Biochemist: The target is an endonuclease domain-containing protein from Streptomyces.

Target: MPDEDPVELLVAWQAGRCAGCGHAFHSDAVVDHCHETGLVRGLLCTQCNNAEGIAPPRHPRWFRYRTMPPALILGLHLQYGKPVRRRLVQLVAEVEGSAIQGG

Starting minibinder: SNSLADEIEVKQLINELVDLLQKLPNKPSEEVRKQIRKVLFRLKEIGTPKDIELVKRILKMAVRNGVDEEDVSWFEEILNQ

Modelled complex:
């Protein structure tokens, strides 16, 4: 699996859901990254991304996320940037499109 | 069975490890350190090399998130034995 699309691996690992709150992504999925390394940590909704950014170091939810983020669990060394963000947009649109078509 | 049961136990141990690490910055306690060491010894006993590498990465991240560097150095030493 290491030779597969790393953004797709993250979306699949997270089951199309925010790593913070667990709700399914809509158009609000964002790529979160470690400020110090530039490496992707996981995928969050906008609300959780903002909450993580202001949470104190010992916040129980955000300590767990920061210490064991999805990218670390999967062994991914994925540099944050435009290609990753664009790929996420594509993948979330595919998930939303499938749910709308389900019929 | 042994391999599947070990995978489940490893996952549970890693979750417990993170919960215990979270407690150290708030309430440093030798009891918590002892519990962490027990978890790490068990992980070393049943974990794969990939599991152990993940645990080492988690420990490094714990330092960034407020766990004392000296404690983590000691925990890492258990995994390197």
């Amino acid at each position: 699996m290491p030779d597969e699309d790393p953004v797709e691996l993250l979306v699949a690992w997270q089951a199309g859901r925010c790593a913070g709150c667990g709700h399914a992504f809509h158009s609000d999925a964002v790529v979160d990254h470690c400020h110090e390394t530039g490496l992707v940590r996981g995928l969050l909704c906008t609300q959780c991304n903002n909450a993580e950014g202001i949470a104190p170091p010992r916040h129980p939810r955000w300590f767990r996320y920061r210490t064991m983020p999805p990218a670390l669990i999967l062994g991914l060394h994925l540099q944050y940037g435009k290609p990753v963000r664009r790929r996420l947009v594509q993948l979330v649109a595919e998930v939303e499109g499938s749910a709308i078509q389900g019929g | 069975s042994n391999s599947l049961a070990d995978e489940i136990e490893v996952k549970q141990l890693i979750n417990e490890l993170v919960d215990l690490l979270q407690k150290l910055p708030n309430k440093p306690s030798e009891e918590v350190r002892k519990q962490i060491r027990k978890v790490l010894f068990r992980l070393k006993e049943i974990g794969t090399p990939k599991d152990i590498e993940l645990v080492k990465r988690i420990l490094k991240m714990a330092v960034r998130n407020g766990v004392d560097e000296e404690d983590v150095s000691w925990f890492e030493e258990i995994l390197n034995q």

Structural biologist: All structures and changes in binding here are predictions, not measurements.

Biochemist: What do the binder mutations L21R and L54T do?

Structural biologist: The mutant ranks worse than the start, which remains the baseline. L21 originally rests on target F63, and L54 on target L72. The mutant cannot be placed reliably, but polar replacements presumably suit those hydrophobic partners poorly.

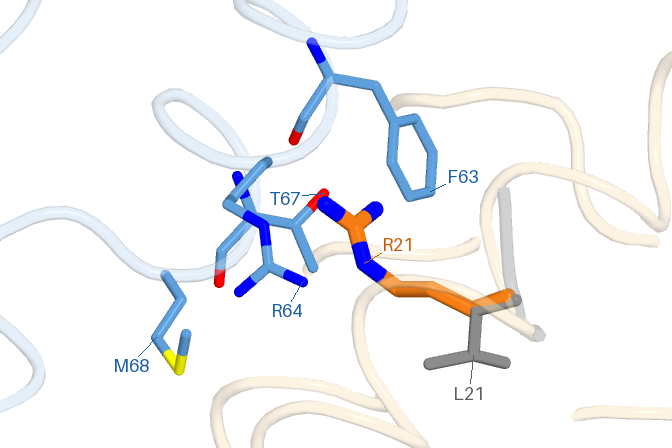
L21R overlaid on the baseline pose, with the old side chain gray, the new one orange, and target F63, R64, T67 and M68 blue. Throughout, dashed lines are the polar contacts of just the one model drawn; a bond that most other predictions lack is treated as absent in the text.

Biochemist: And D19K with N65R?

Structural biologist: They are predicted to be very harmful. D19 forms a salt bridge with target R64, while N65 touches target F63 and hydrogen-bonds to T67. The new pose is uncertain, though lysine would plausibly repel the arginine that aspartate attracts.

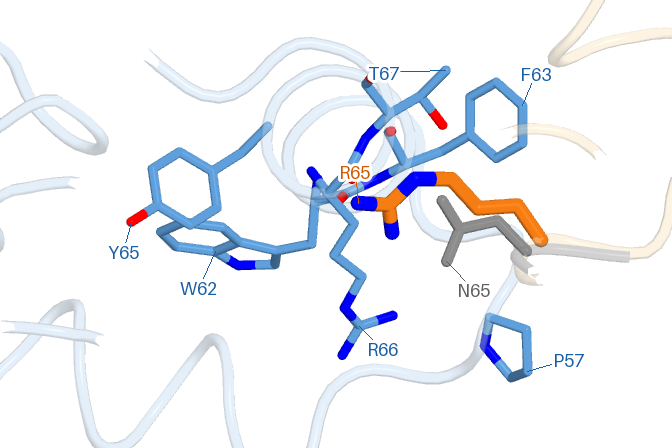
N65R overlaid on the baseline pose, near target F63, R66 and T67.

Biochemist: How about I14T and A62H?

Structural biologist: That ranks far worse. I14 lies against target M68, and A62 only grazes target T67. Without a dependable pose, I can only suggest that threonine gives up hydrophobic contact or histidine crowds its site.

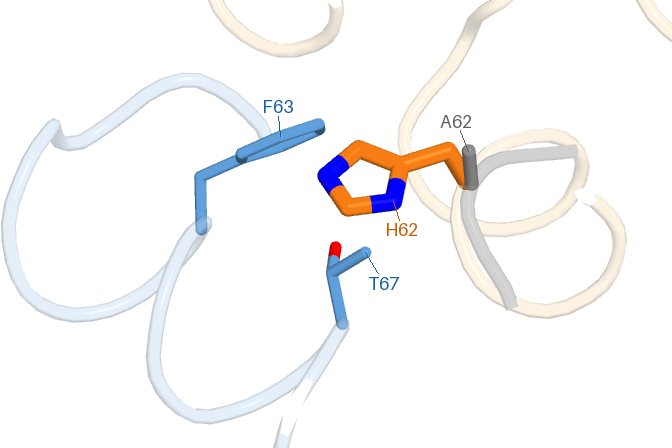
A62H superimposed on the baseline pose, beside target F63 and T67.

Biochemist: What about N26Q with M61S?

Structural biologist: The pair is predicted to be harmless, ranking about the same, so the baseline stays. Q26 still touches target R58 but loses the hydrogen bond. S61 keeps methionine's contact with target T67 and adds hydrogen bonds to the R66 and T67 backbone. Binder R57 gains a bond to target L72's backbone, while binder N65 loses its bond to T67. Gains and losses may cancel.

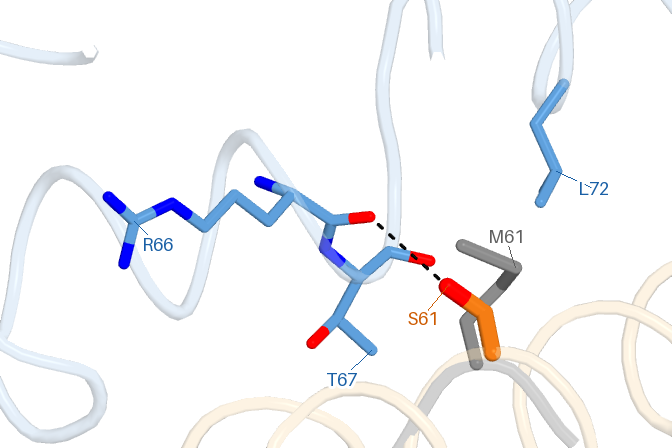
M61S with target R66, T67 and L72.

Biochemist: And L21W with I58V?

Structural biologist: It ranks far worse, with no trustworthy pose. In the baseline, L21 meets target F63 and I58 meets target M68. Both replacements are hydrophobic, so size may matter: tryptophan could be too large, or valine too short.

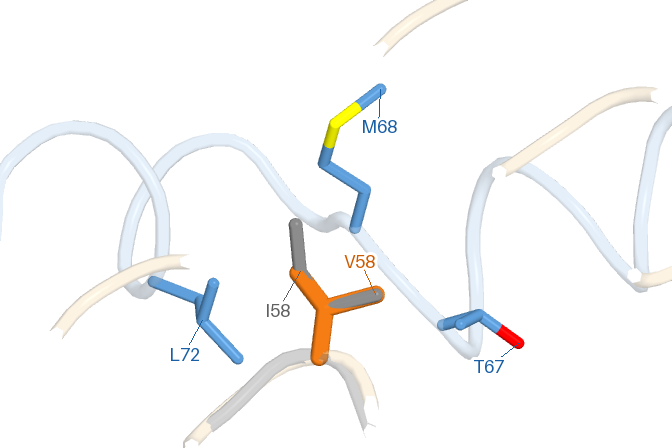
I58V overlaid on the baseline pose, near target T67, M68 and L72.

Biochemist: What happens with N15Q and Q22Y?

Structural biologist: This mutant ranks better and becomes the baseline. Q15, like asparagine, hydrogen-bonds to target R64. Q22 touches target F63 and bonds to the R58 backbone; Y22 lies against R58, P60 and F63, bonding to R58 through its own backbone. Binder V18 also gains contact with target T67. The ring's broader coverage may help, though neither mutation is tested alone.

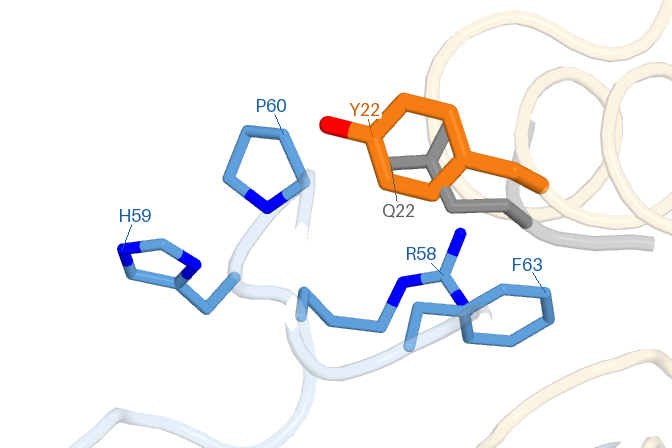
Q22Y with target R58, H59, P60 and F63.

Biochemist: From there, Q15S and L21K?

Structural biologist: They are predicted to be very harmful, and the binder's placement is uncertain. Serine may be too short to keep Q15's bond to target R64, and lysine puts a charge where leucine meets target F63.

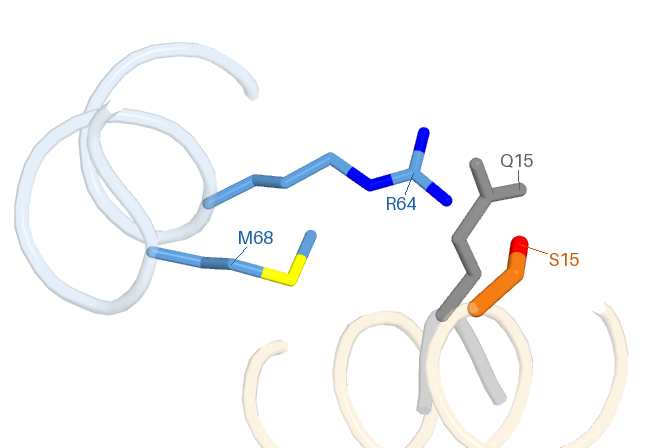
Q15S superimposed on the baseline pose, beside target R64 and M68.

Biochemist: What about N26Q with N65H?

Structural biologist: That ranks far worse, without a reliable pose. In this baseline N26 only brushes target R58, whereas N65 contacts target F63 and R66 and bonds to T67. Since N26Q is tolerated alongside M61S, histidine is the likelier cause.

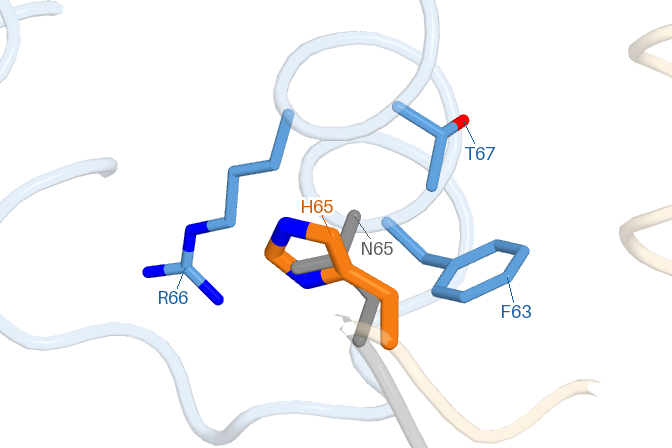
N65H with target F63, R66 and T67.

Biochemist: And L54V plus V67F?

Structural biologist: The prediction is that they are very harmful. L54 sits against target L72 and I73, and V67, in a binder loop, against target F63. The new contacts are uncertain; valine might fall short, or phenylalanine might not fit.

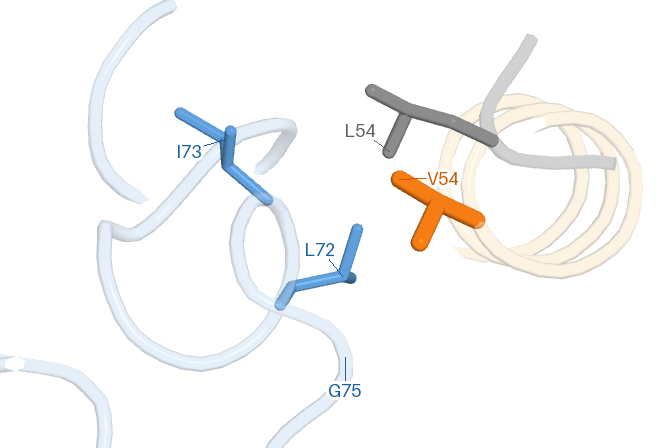
L54V with target L72, I73 and G75.

Biochemist: How do I14Y and P25F fare?

Structural biologist: They rank far better, and both enter the baseline. Y14 rests on target M68, which isoleucine by now hardly reaches. Where proline touches only target R58, F25 covers P57, R58 and F63, and its backbone bonds to R58. This added packing from the first helix apparently outweighs two lost contacts, binder V18 with target F63 and binder M61 with target L72.

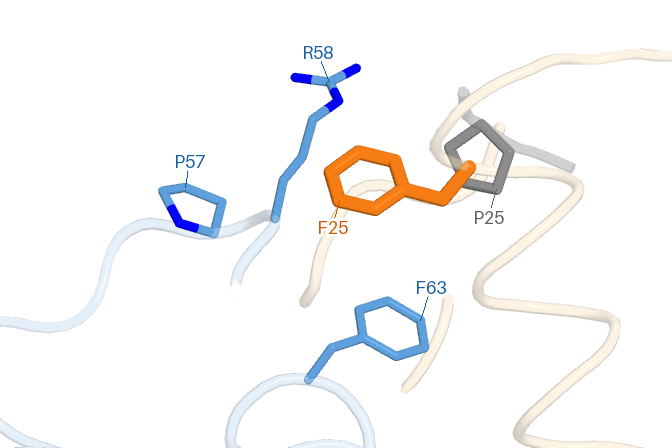
P25F with target P57, R58 and F63.

Biochemist: What do V18Q and L54M do?

Structural biologist: The mutant ranks far worse. M54 keeps leucine's contacts with target L72 and I73. Q18 still touches target R64 and M68 and gains a bond to the R64 backbone, but loses T67. Burying a polar amide may cost more than that bond repays.

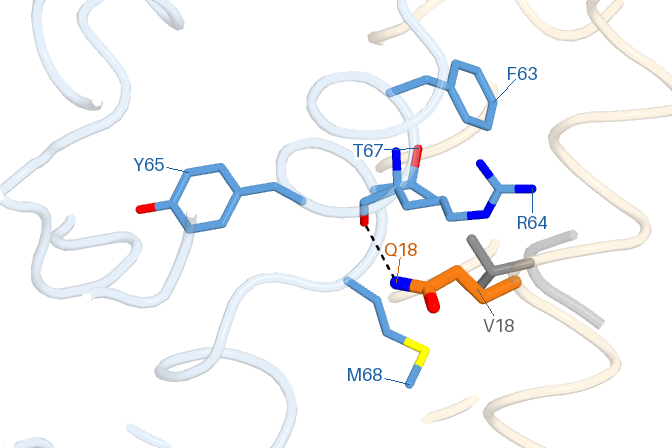
V18Q with target F63, R64, T67 and M68.

Biochemist: And Y14M with F25E?

Structural biologist: They are predicted to be very harmful. M14 scarcely reaches target M68. E25 forms a salt bridge with target R58 but gives up P57 and F63, suggesting that charge pairing cannot make up for the lost aromatic packing.

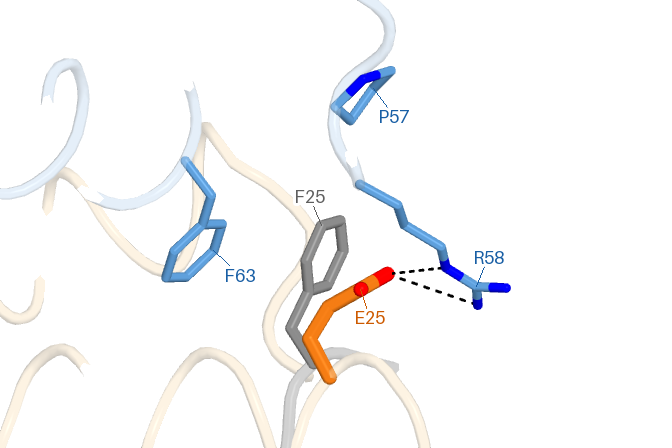
F25E with target P57, R58 and F63.

Biochemist: What about Q15N and M61N?

Structural biologist: The pair is predicted to be helpful and is carried forward. Position 15 reverts to asparagine, still bonded to target R64. N61, in the third helix, keeps the contact with target T67 and adds bonds to the R66 and T67 backbone, which may explain the gain. Binder R57 also now touches target H77 and bonds to the L76 backbone.

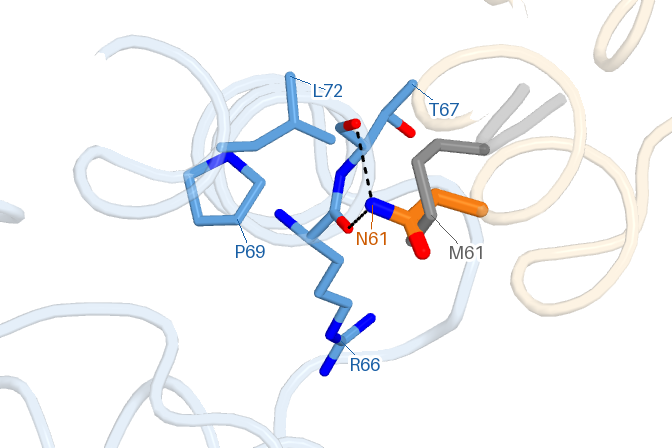
M61N with target R66, T67, P69 and L72.

Biochemist: And R64Y with N65H on the binder?

Structural biologist: That ranks worse. Y64 still touches target E36 but cannot form arginine's salt bridge. H65 keeps target R66 while losing F63 and the bond to T67. Either loss could account for the drop.

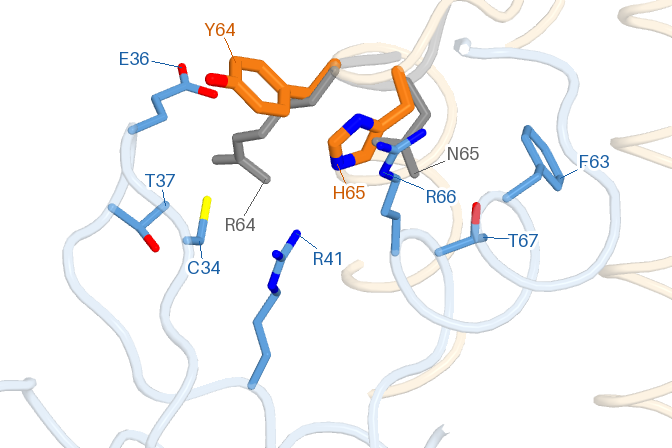
R64Y and N65H with target E36, F63, R66 and T67.

Biochemist: How about Y22I and R57Y?

Structural biologist: They are predicted to be very harmful. I22 keeps target P60 and F63 but loses both packing and bonding with R58. Y57 keeps target L72 but loses H77 and the bond to L76. Binder N26 and I58 also lose packing against target R58 and L72, respectively, so both helices seem to loosen.

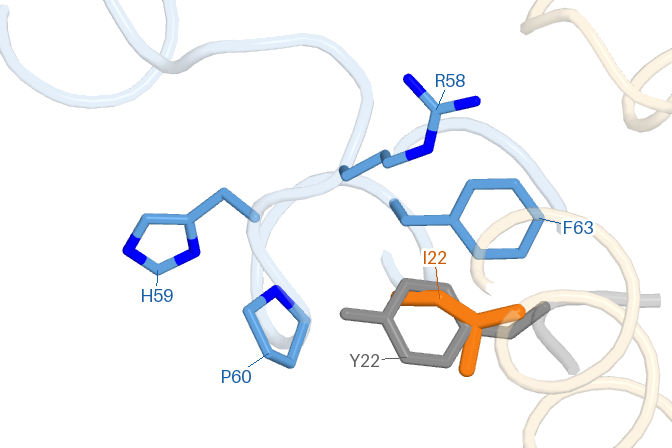
Y22I with target R58, H59, P60 and F63.

Biochemist: What follows from N61Y and A62V?

Structural biologist: The mutant ranks far worse. Y61 lies against target T67, P69 and L72, and V62 reaches target F63, but asparagine's bonds to the backbone vanish. Binder L21 loses F63, and binder R57 loses target L76 and H77. The extra bulk may displace more useful contacts.

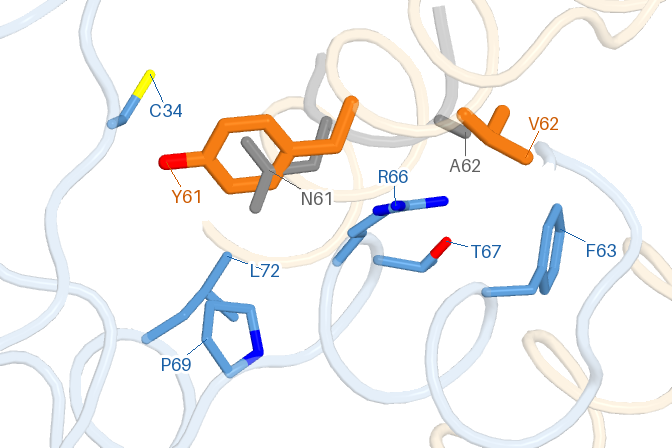
N61Y and A62V with target F63, T67, P69 and L72.

Biochemist: And F25S with I58Y?

Structural biologist: It ranks far worse. Y58 adds target T67 to isoleucine's M68 and L72 contacts, but S25 merely grazes target R58 and F63, and binder R57 loses target L76 and H77. Removing the phenylalanine ring probably contributes.

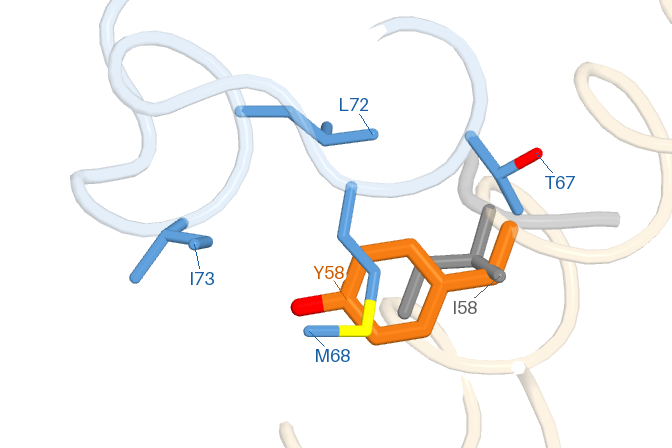
I58Y with target T67, M68, L72 and I73.

Biochemist: What about F25R and N26S?

Structural biologist: They are predicted to be very harmful, and the binder adopts a different pose. F25 and N26 both hold target R58 in the baseline; R25 instead bonds to target T67, and S26 has no stable partner. Repulsion between R25 and target R58 might encourage the shift.

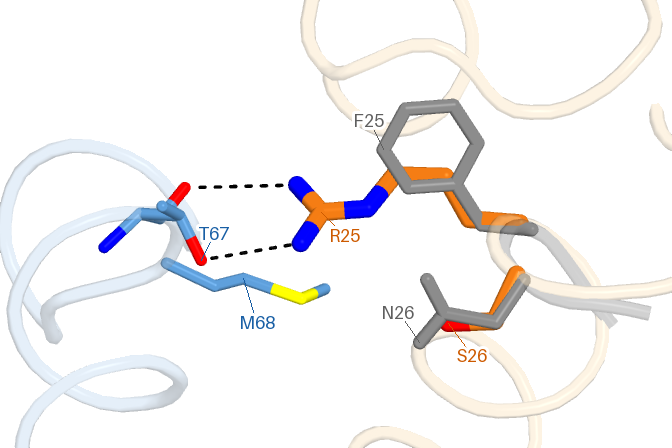
F25R and N26S near target T67 and M68, with the old binder overlaid on the new pose.

Biochemist: Which design is best overall?

Structural biologist: The one carrying I14Y, Q22Y, P25F and M61N. It ranks far better than the start, and its interface is predicted with confidence.

Final design: SNSLADEIEVKQLYNELVDLLYKLFNKPSEEVRKQIRKVLFRLKEIGTPKDIELVKRILKNAVRNGVDEEDVSWFEEILNQ

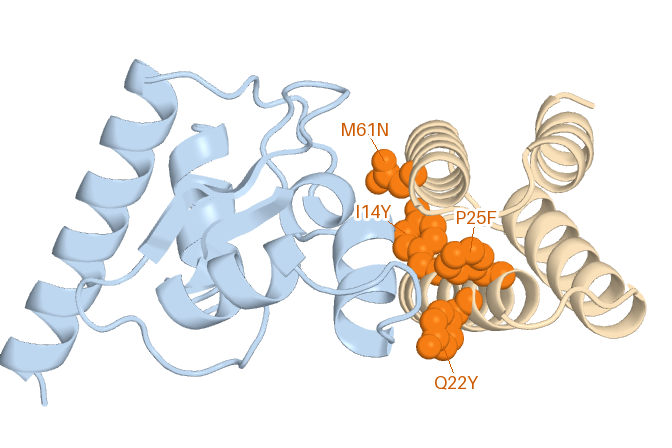
The final complex, with the target pale blue, the binder pale orange, and the I14Y, Q22Y, P25F and M61N side chains as orange spheres.

Biochemist: So what does this target want from a binder?

Structural biologist: The mutations come in pairs, so individual preferences are inferences. On the first helix, the predictions favor aromatic rings at 22 and 25, together covering target P57, R58, P60 and F63. They favor modest hydrophobic residues at 18 and 21, and N15 and D19 facing target R64. Tyrosine at 14 accompanies a large gain, but it is not a clear contact in the final interface.

On the third helix, they favor L54 and I58 against the target's M68 and L72 patch, and asparagines at 61 and 65 bonding around target T67. Binder R57 reaches the backbone of target L76, binder R64 pairs with target E36, and the binder's loop residue V67 meets target F63.

The predictions argue against charge or bulk at 21, a positive residue at 19, small or charged replacements at 25, and larger side chains at 62 and 65. They also disfavor gaining a hydrogen bond or salt bridge at the cost of packing at 18 or 25.